# Binding the protein component of ribonuclease P

How does a small helical protein hold on to a surface that is both positively charged and partly greasy? That is the problem posed by the protein component of ribonuclease P from Synechocystis sp. Its site mixes lysines and arginines with aromatic rings, aliphatic side chains and polar groups, and any polar group that a binder covers must give up some of its water.

All structures here are computed, and every change in binding is a prediction rather than a laboratory measurement.

Target sequence: MGLPKTLRLKHWQDFQTVYQQGKRHRHSNLLMRVLGDRQADHSRFGITVSQKVSKKATVRNRLKRQIRAVINHFQPQIKPGFDVVIIVLPQGIGCNYERFLRELEQLFSQAGIIDHGHSRNHLL

Starting minibinder, 93 residues: MKKKLKKYKKKFKKAFKKAGLYSKEVEKDLDRFFDQAEDIFNTGASDQEILDRIVMDFMEVFAELFVADDKKSKKLMNKLIKLILEMFKEIMQ

Backbone model:
Amino acid sequence: MGLPKTLRLKHWQDFQTVYQQGKRHRHSNLLMRVLGDRQADHSRFGITVSQKVSKKATVRNRLKRQIRAVINHFQPQIKPGFDVVIIVLPQGIGCNYERFLRELEQLFSQAGIIDHGHSRNHLL
Amino acid sequence: MKKKLKKYKKKFKKAFKKAGLYSKEVEKDLDRFFDQAEDIFNTGASDQEILDRIVMDFMEVFAELFVADDKKSKKLMNKLIKLILEMFKEIMQ
């Protein structure tokens, strides 16, 4: 199950559907929109990085690679049937892999994408 | 191709103004998006790769539109995506 294949959307309608119908989940540096309850044997991910983070594609691609690595880390726990769009917000320029790991763990858990019940109070 | 890009840039401006979301920052974002789109169309890549790149650039340049949860922003986003698809078909035919 290759995550990058499902993240390279050519289906603008899927992005619209997630934006219009998906639940909004926000952390400090990431916003996530999630559309669940699809009858599919896998989940699909889109990753965008605001150009206000950086105008340099190399910087934005590095951040996308880090988020893909986090998704791959959680892949054994990811439930099927979700369409997910993850947006890196402008303040996310300073995030490393470990920060994205913590934020996405919480976002995925809150949205029911993973079963991991690692619940912590994060006051930001 | 520049004529067609200018045509759709005007349509984007009109859509932002109608939604009440036009600003000097949006004008700069529009200039950037359409400059990037011209470069992408000139790569000689496949239809699919060109469309994927343009849609990705759209989402990244106008990320605030996708962060927003109000009806105006959602309606504008839908209209702009339709304009991107029309532009793509017109340029790539």

Each variant makes one mutation in the binder and is compared with the parent sequence, meaning the best design up to that point.

## The target's strands and the binder's third helix

Val67, in the binder's fourth helix, lies against the target's strands. What happens with Val67→Glu?

Result: The variant is predicted to bind worse, so valine stays. Both residues touch target Leu31 and make a backbone hydrogen bond to target Arg24, and glutamate adds a salt bridge with target Arg26. Placing a carboxylate against a hydrophobic side chain may cost more than that ion pair returns.

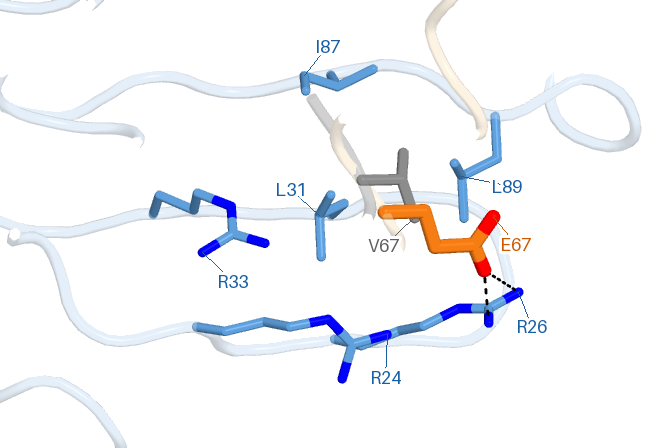
Val67→Glu near target Arg24, Arg26, Leu31 and Arg33, with the old side chain in gray, the new one in orange and target residues in blue. In every panel, a dashed line is a polar contact in that particular model; the discussion ignores those that don't recur across predictions.

In the third helix, what does Met56→Leu do?

Result: Predicted affinity rises, and Leu56 enters the parent sequence. Methionine rests on target Thr48, whereas leucine lies against target Phe15, and neighboring binder Asp57 gains a hydrogen bond to target Gln51. The shorter, less flexible side chain plausibly fits the aromatic ring better.

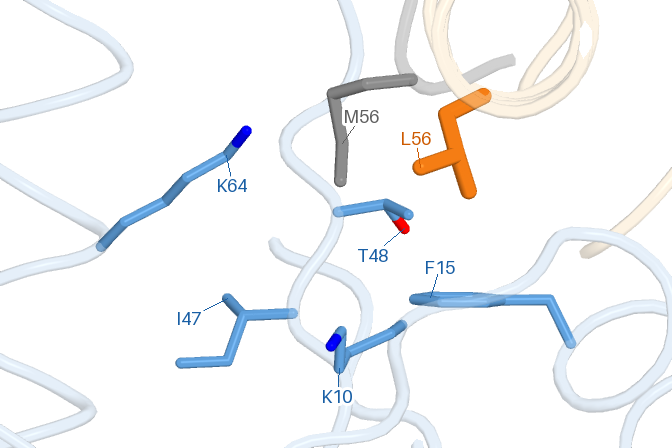
Met56→Leu among target Lys10, Phe15, Ile47, Thr48 and Lys64.

One position earlier, Val55→Ile adds a single carbon. How does it fare?

Result: This mutation is predicted to weaken binding and is dropped. Either side chain meets target Trp12, but with isoleucine present, binder Ile81 loses its own contact with that ring. The extra bulk may disturb how the third and fifth helices share the tryptophan.

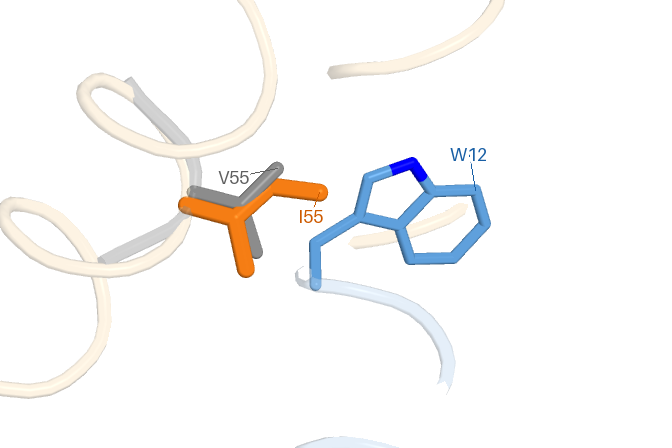
Val55→Ile beside target Trp12.

## The polar flanks and the tryptophan patch

Arg32, in the binder's second helix, carries a positive charge toward a basic target. What follows from Arg32→Phe?

Result: Predicted affinity falls, and arginine is kept. Arginine hydrogen-bonds to target Gln51 and lies along target Lys55 despite their like charges. Phenylalanine simply leans on Gln51, while binder Glu60 loses its hydrogen bond to the backbone of target Val49. A rigid ring here may nudge the neighboring polar contacts out of alignment.

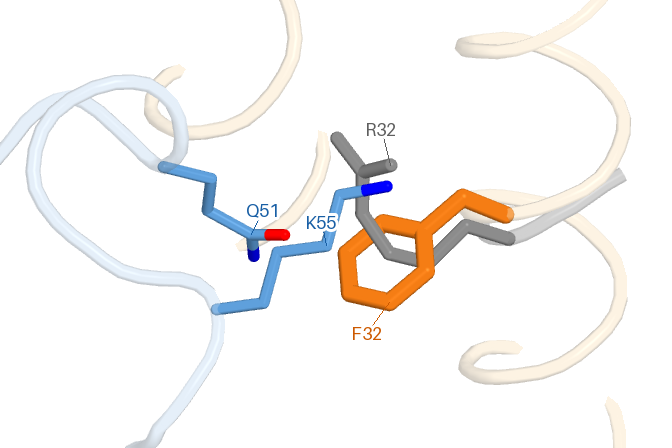
Arg32→Phe with target Gln51 and Lys55.

Over in the fifth helix, what is the effect of Met77→Arg?

Result: The variant is predicted to bind better, so Arg77 is carried forward with Leu56. Methionine only grazes target Gln20, and arginine sits near the like charge of target Arg33, which does not explain the gain. The benefit may be indirect. Binder Val67 gains a backbone hydrogen bond to target Arg33, binder Asp69 forms a salt bridge with target Arg24, and binder Lys74 is no longer close to Arg33.

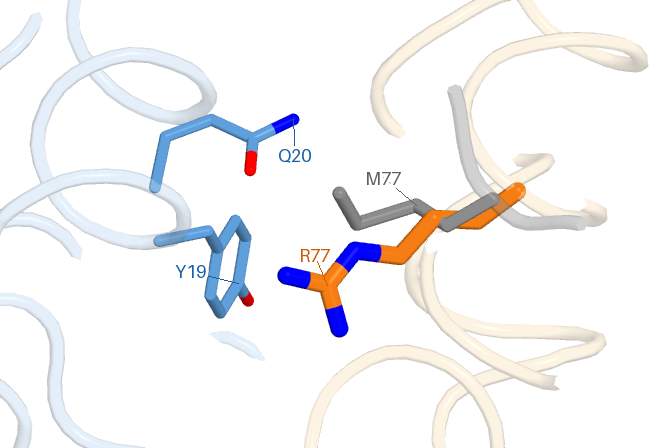
Met77→Arg near target Tyr19 and Gln20.

Back in the third helix, Val55→Glu introduces a negative charge. How does the site respond?

Result: Predicted affinity falls sharply, and the parent sequence keeps valine. Glutamate still touches target Trp12, but binder Leu51 leaves that ring as binder Met59 and Phe66 come into contact with it. Binder Asp52 also loses its hydrogen bond to target His11. A charge in this hydrophobic cluster probably forces it to rearrange, however basic the target is overall.

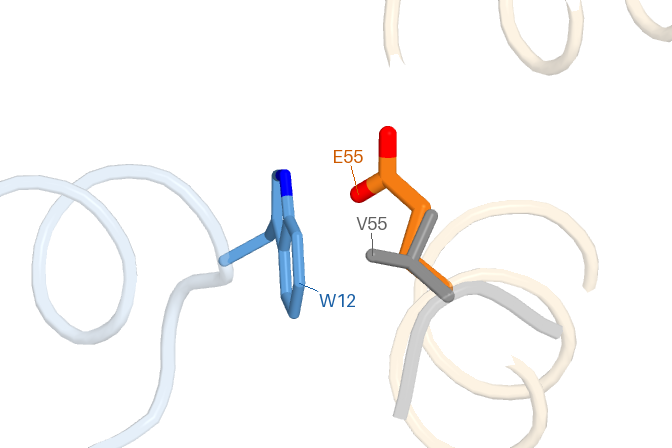
Val55→Glu next to target Trp12.

What about Ile81→Thr, which puts a smaller, more polar residue in the fifth helix?

Result: The mutation is predicted to weaken binding and is set aside. Isoleucine sits against target Trp12, while threonine only brushes that ring and target Gln16. Binder Asn78 also loses its hydrogen bond to Gln16. Threonine likely offers too little nonpolar surface to cover the tryptophan.

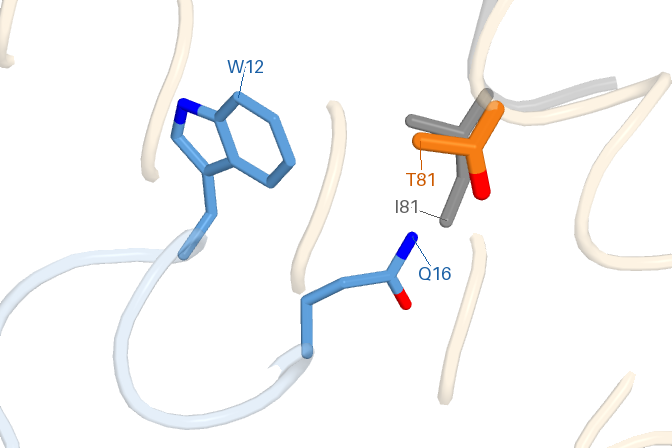
Ile81→Thr with target Trp12 and Gln16.

Returning to the second helix, how does Arg32→Ser compare?

Result: Predicted binding is about the same, and the parent sequence stands. Serine gives up the hydrogen bond to target Gln51 and scarcely reaches target Lys55, but it also removes the meeting of like charges. Either these effects cancel or neither matters much. This suggests that phenylalanine's difficulty comes from its ring more than from the missing arginine.

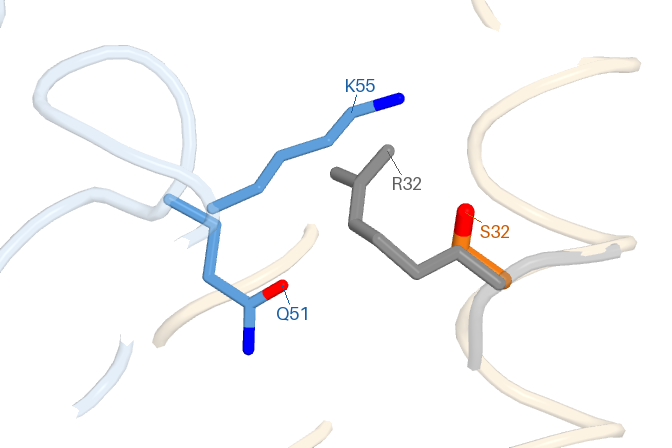
Arg32→Ser beside target Gln51 and Lys55.

Leu85→Phe places an aromatic ring farther along the fifth helix. What would you expect?

Result: This variant is predicted to bind worse, so leucine remains. Both side chains contact target Trp12. Elsewhere, binder Val67 gains contact with target Leu31, and binder Asp69 loses its salt bridge with target Arg24. The local contacts give no clear cause, though the larger ring may shift how the binder sits.

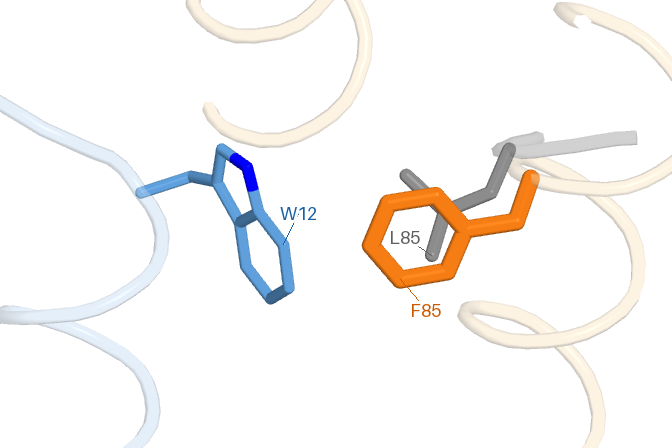
Leu85→Phe near target Trp12.

Leu56→Ile keeps the same atoms and moves the branch point. Does that matter?

Result: Predicted affinity hardly moves, and Leu56 is retained. In the current parent sequence, leucine reaches both Trp12 and Phe15 of the target, while isoleucine keeps only Phe15. Since the original methionine lies on target Thr48 instead, contact with Phe15 looks like the useful feature that the branched residues share.

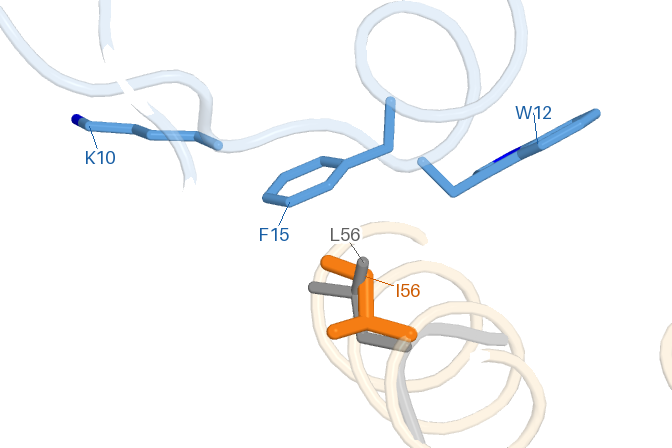
Leu56→Ile among target Lys10, Trp12 and Phe15.

## Around the binder's fourth and second helices

What happens when Val67→Ile enlarges the side chain facing the target's strands?

Result: Binding is predicted to be essentially unchanged, and valine stays. Isoleucine preserves the contacts with target Ile87 and Leu89 and adds target Leu31. However, backbone hydrogen bonds to target Arg33 disappear, as do the salt bridges of binder Asp69. Added packing may offset the polar losses, and the position appears to accept a larger hydrophobic group more readily than a negative charge.

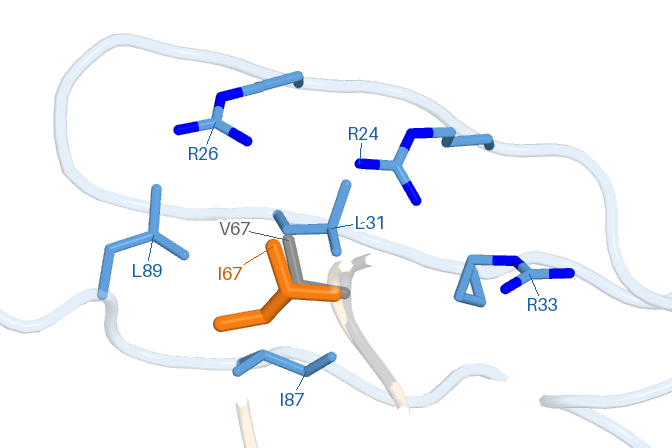
Val67→Ile with target Arg24, Leu31, Arg33, Ile87 and Leu89.

Next door, Phe66→Ile trades a ring for a branched chain. What is the outcome?

Result: The mutation is predicted to weaken binding and is not adopted. Isoleucine still meets target Tyr19, but binder positions 66 and 67 lose their backbone hydrogen bonds to target Arg33. A side chain that branches right beside the backbone may distort this end of the helix.

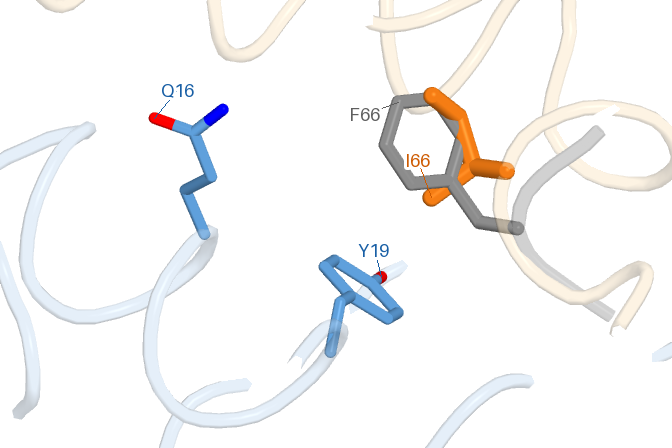
Phe66→Ile near target Gln16 and Tyr19.

In the binder loop that follows, what does Ala68→Val change?

Result: The variant is predicted to bind about as well as the parent sequence, which keeps alanine. Each residue makes only glancing contact with target Arg33. Nearby, binder Val67 trades target Ile87 for Leu31, and binder Asp69 loses its salt bridge with target Arg24. The side chain at position 68 seems to contribute little itself.

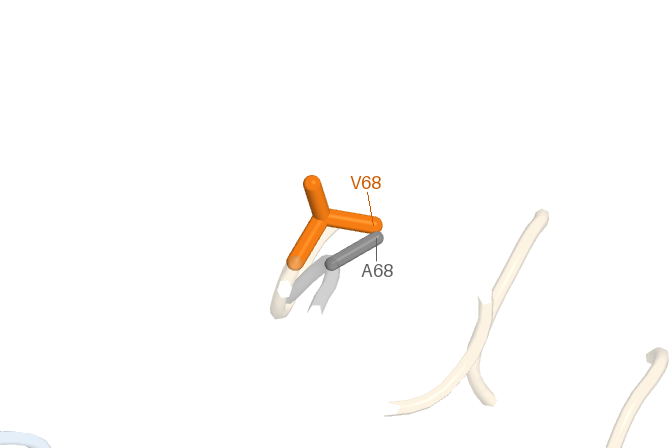
Ala68→Val, with no target residue close enough to be drawn.

And in the second helix, how does Arg32→Thr behave?

Result: Predicted affinity holds level, so arginine stays. Threonine just skims target Gln51, with neither arginine's hydrogen bond there nor its contact with target Lys55. As with serine, a small polar residue appears sufficient.

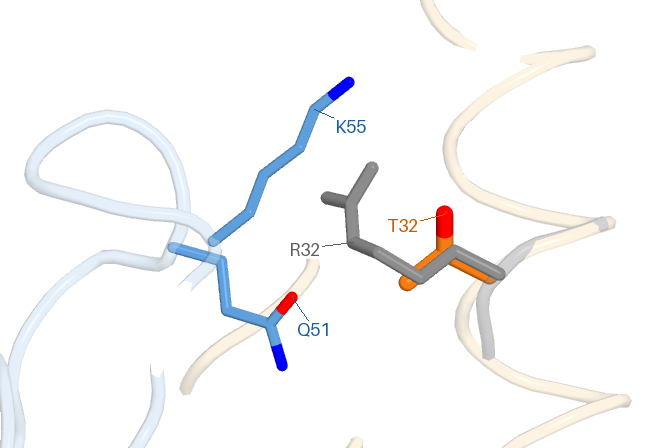
Arg32→Thr next to target Gln51 and Lys55.

Phe66→Met puts an unbranched, flexible chain in the fourth helix. What do you predict?

Result: There is no appreciable change in predicted binding, and Phe66 remains. Methionine preserves both the packing against target Tyr19 and the backbone hydrogen bond to target Arg33. Set beside isoleucine, this suggests that the aromatic ring is dispensable as long as the backbone can still reach Arg33.

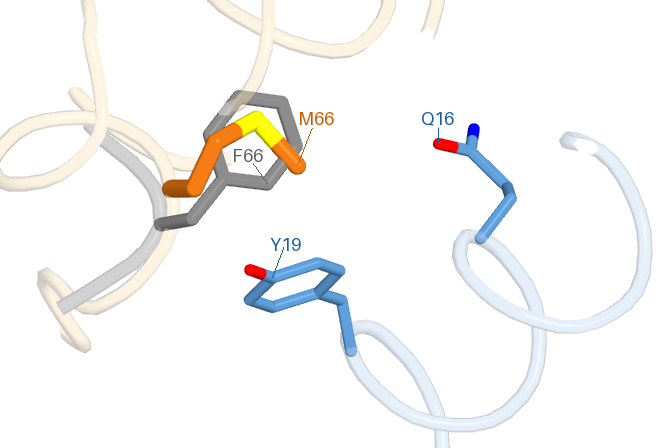
Phe66→Met with target Gln16 and Tyr19.

## The third helix beside target Thr48 and Val49

Glu60→Tyr replaces an acid in the binder with a polar aromatic residue. How does this variant fare?

Result: It is predicted to bind far worse and is discarded. Glutamate forms salt bridges with target Arg60 and Lys64, lies against target Thr48 and Val49, and hydrogen-bonds to the Val49 backbone. Its own backbone also pairs with that of target Gln51. Tyrosine retains only the Thr48 contact, presumably because a bulky, neutral ring supplies neither the charge nor the geometry for this network.

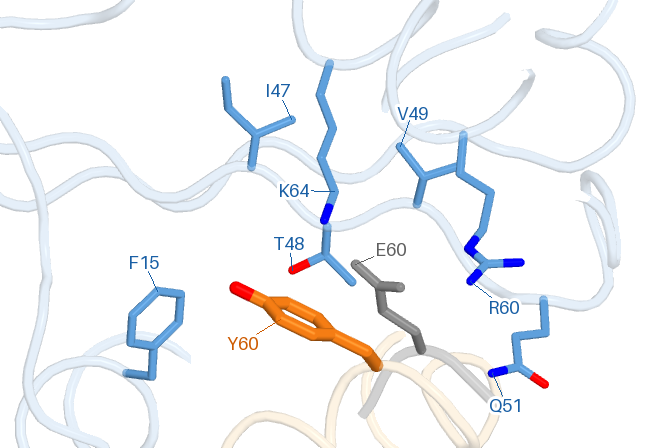
Binder Glu60→Tyr among target Thr48, Val49, Gln51, Arg60 and Lys64.

Leucine is closer to glutamate in size. What does Glu60→Leu do?

Result: Predicted affinity falls steeply, and glutamate is kept. Leucine makes only faint contact with target Thr48 and Val49, and the position's salt bridges and hydrogen bonds vanish. Binder Asp57 and Val61 also lose hold of target Gln51. Since replacements of such different shape both suffer, the carboxylate itself is probably what counts.

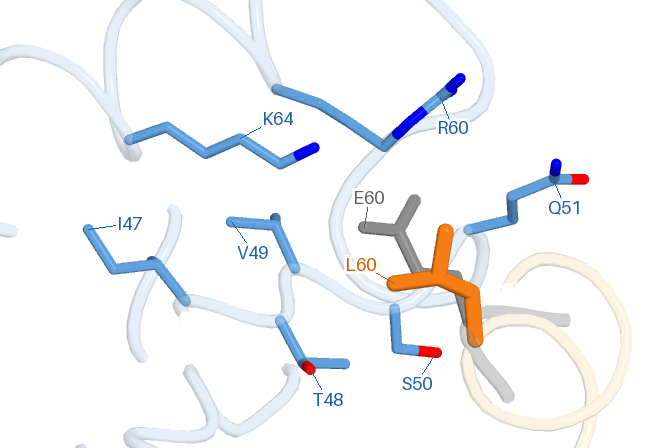
Binder Glu60→Leu near target Thr48, Val49, Gln51, Arg60 and Lys64.

## The interface as a whole

The best design of the series is Met56→Leu/Met77→Arg, which is predicted to bind far better than the starting sequence.

Final sequence: MKKKLKKYKKKFKKAFKKAGLYSKEVEKDLDRFFDQAEDIFNTGASDQEILDRIVLDFMEVFAELFVADDKKSKKLRNKLIKLILEMFKEIMQ

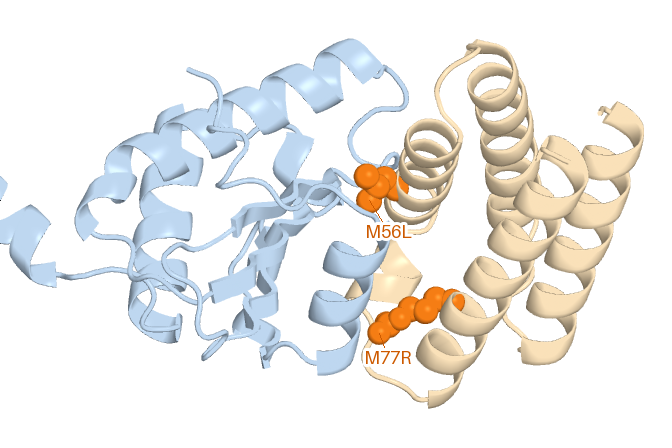
The final complex, with the target in pale blue, the binder in pale orange and the side chains of Met56→Leu/Met77→Arg as orange spheres.

So what does this target want from a binder? The predictions strongly favor glutamate at binder position 60, where it can pair with target Arg60 and Lys64 and reach the backbone of target Val49. They also favor a closely fitted aliphatic surface: binder Val55, Ile81 and Leu85 around target Trp12, and leucine or isoleucine at binder position 56 against target Phe15.

In the binder's fourth helix, the preference is for phenylalanine or methionine at 66, against target Tyr19, and valine or isoleucine at 67, on the target's strands. Arginine is favored over methionine at binder position 77, although its own contacts do not show why. Binder position 32 accepts arginine, serine or threonine, and 68 accepts alanine or valine.

The predictions weigh most heavily against removing the binder's acid at 60 or adding one at 55. They also disfavor glutamate at 67, threonine at 81, isoleucine at 55 or 66, and phenylalanine at 32 or 85. On this basic target, they reward negative charge where a polar network receives it, and well-sized hydrophobic side chains where the surface is greasy.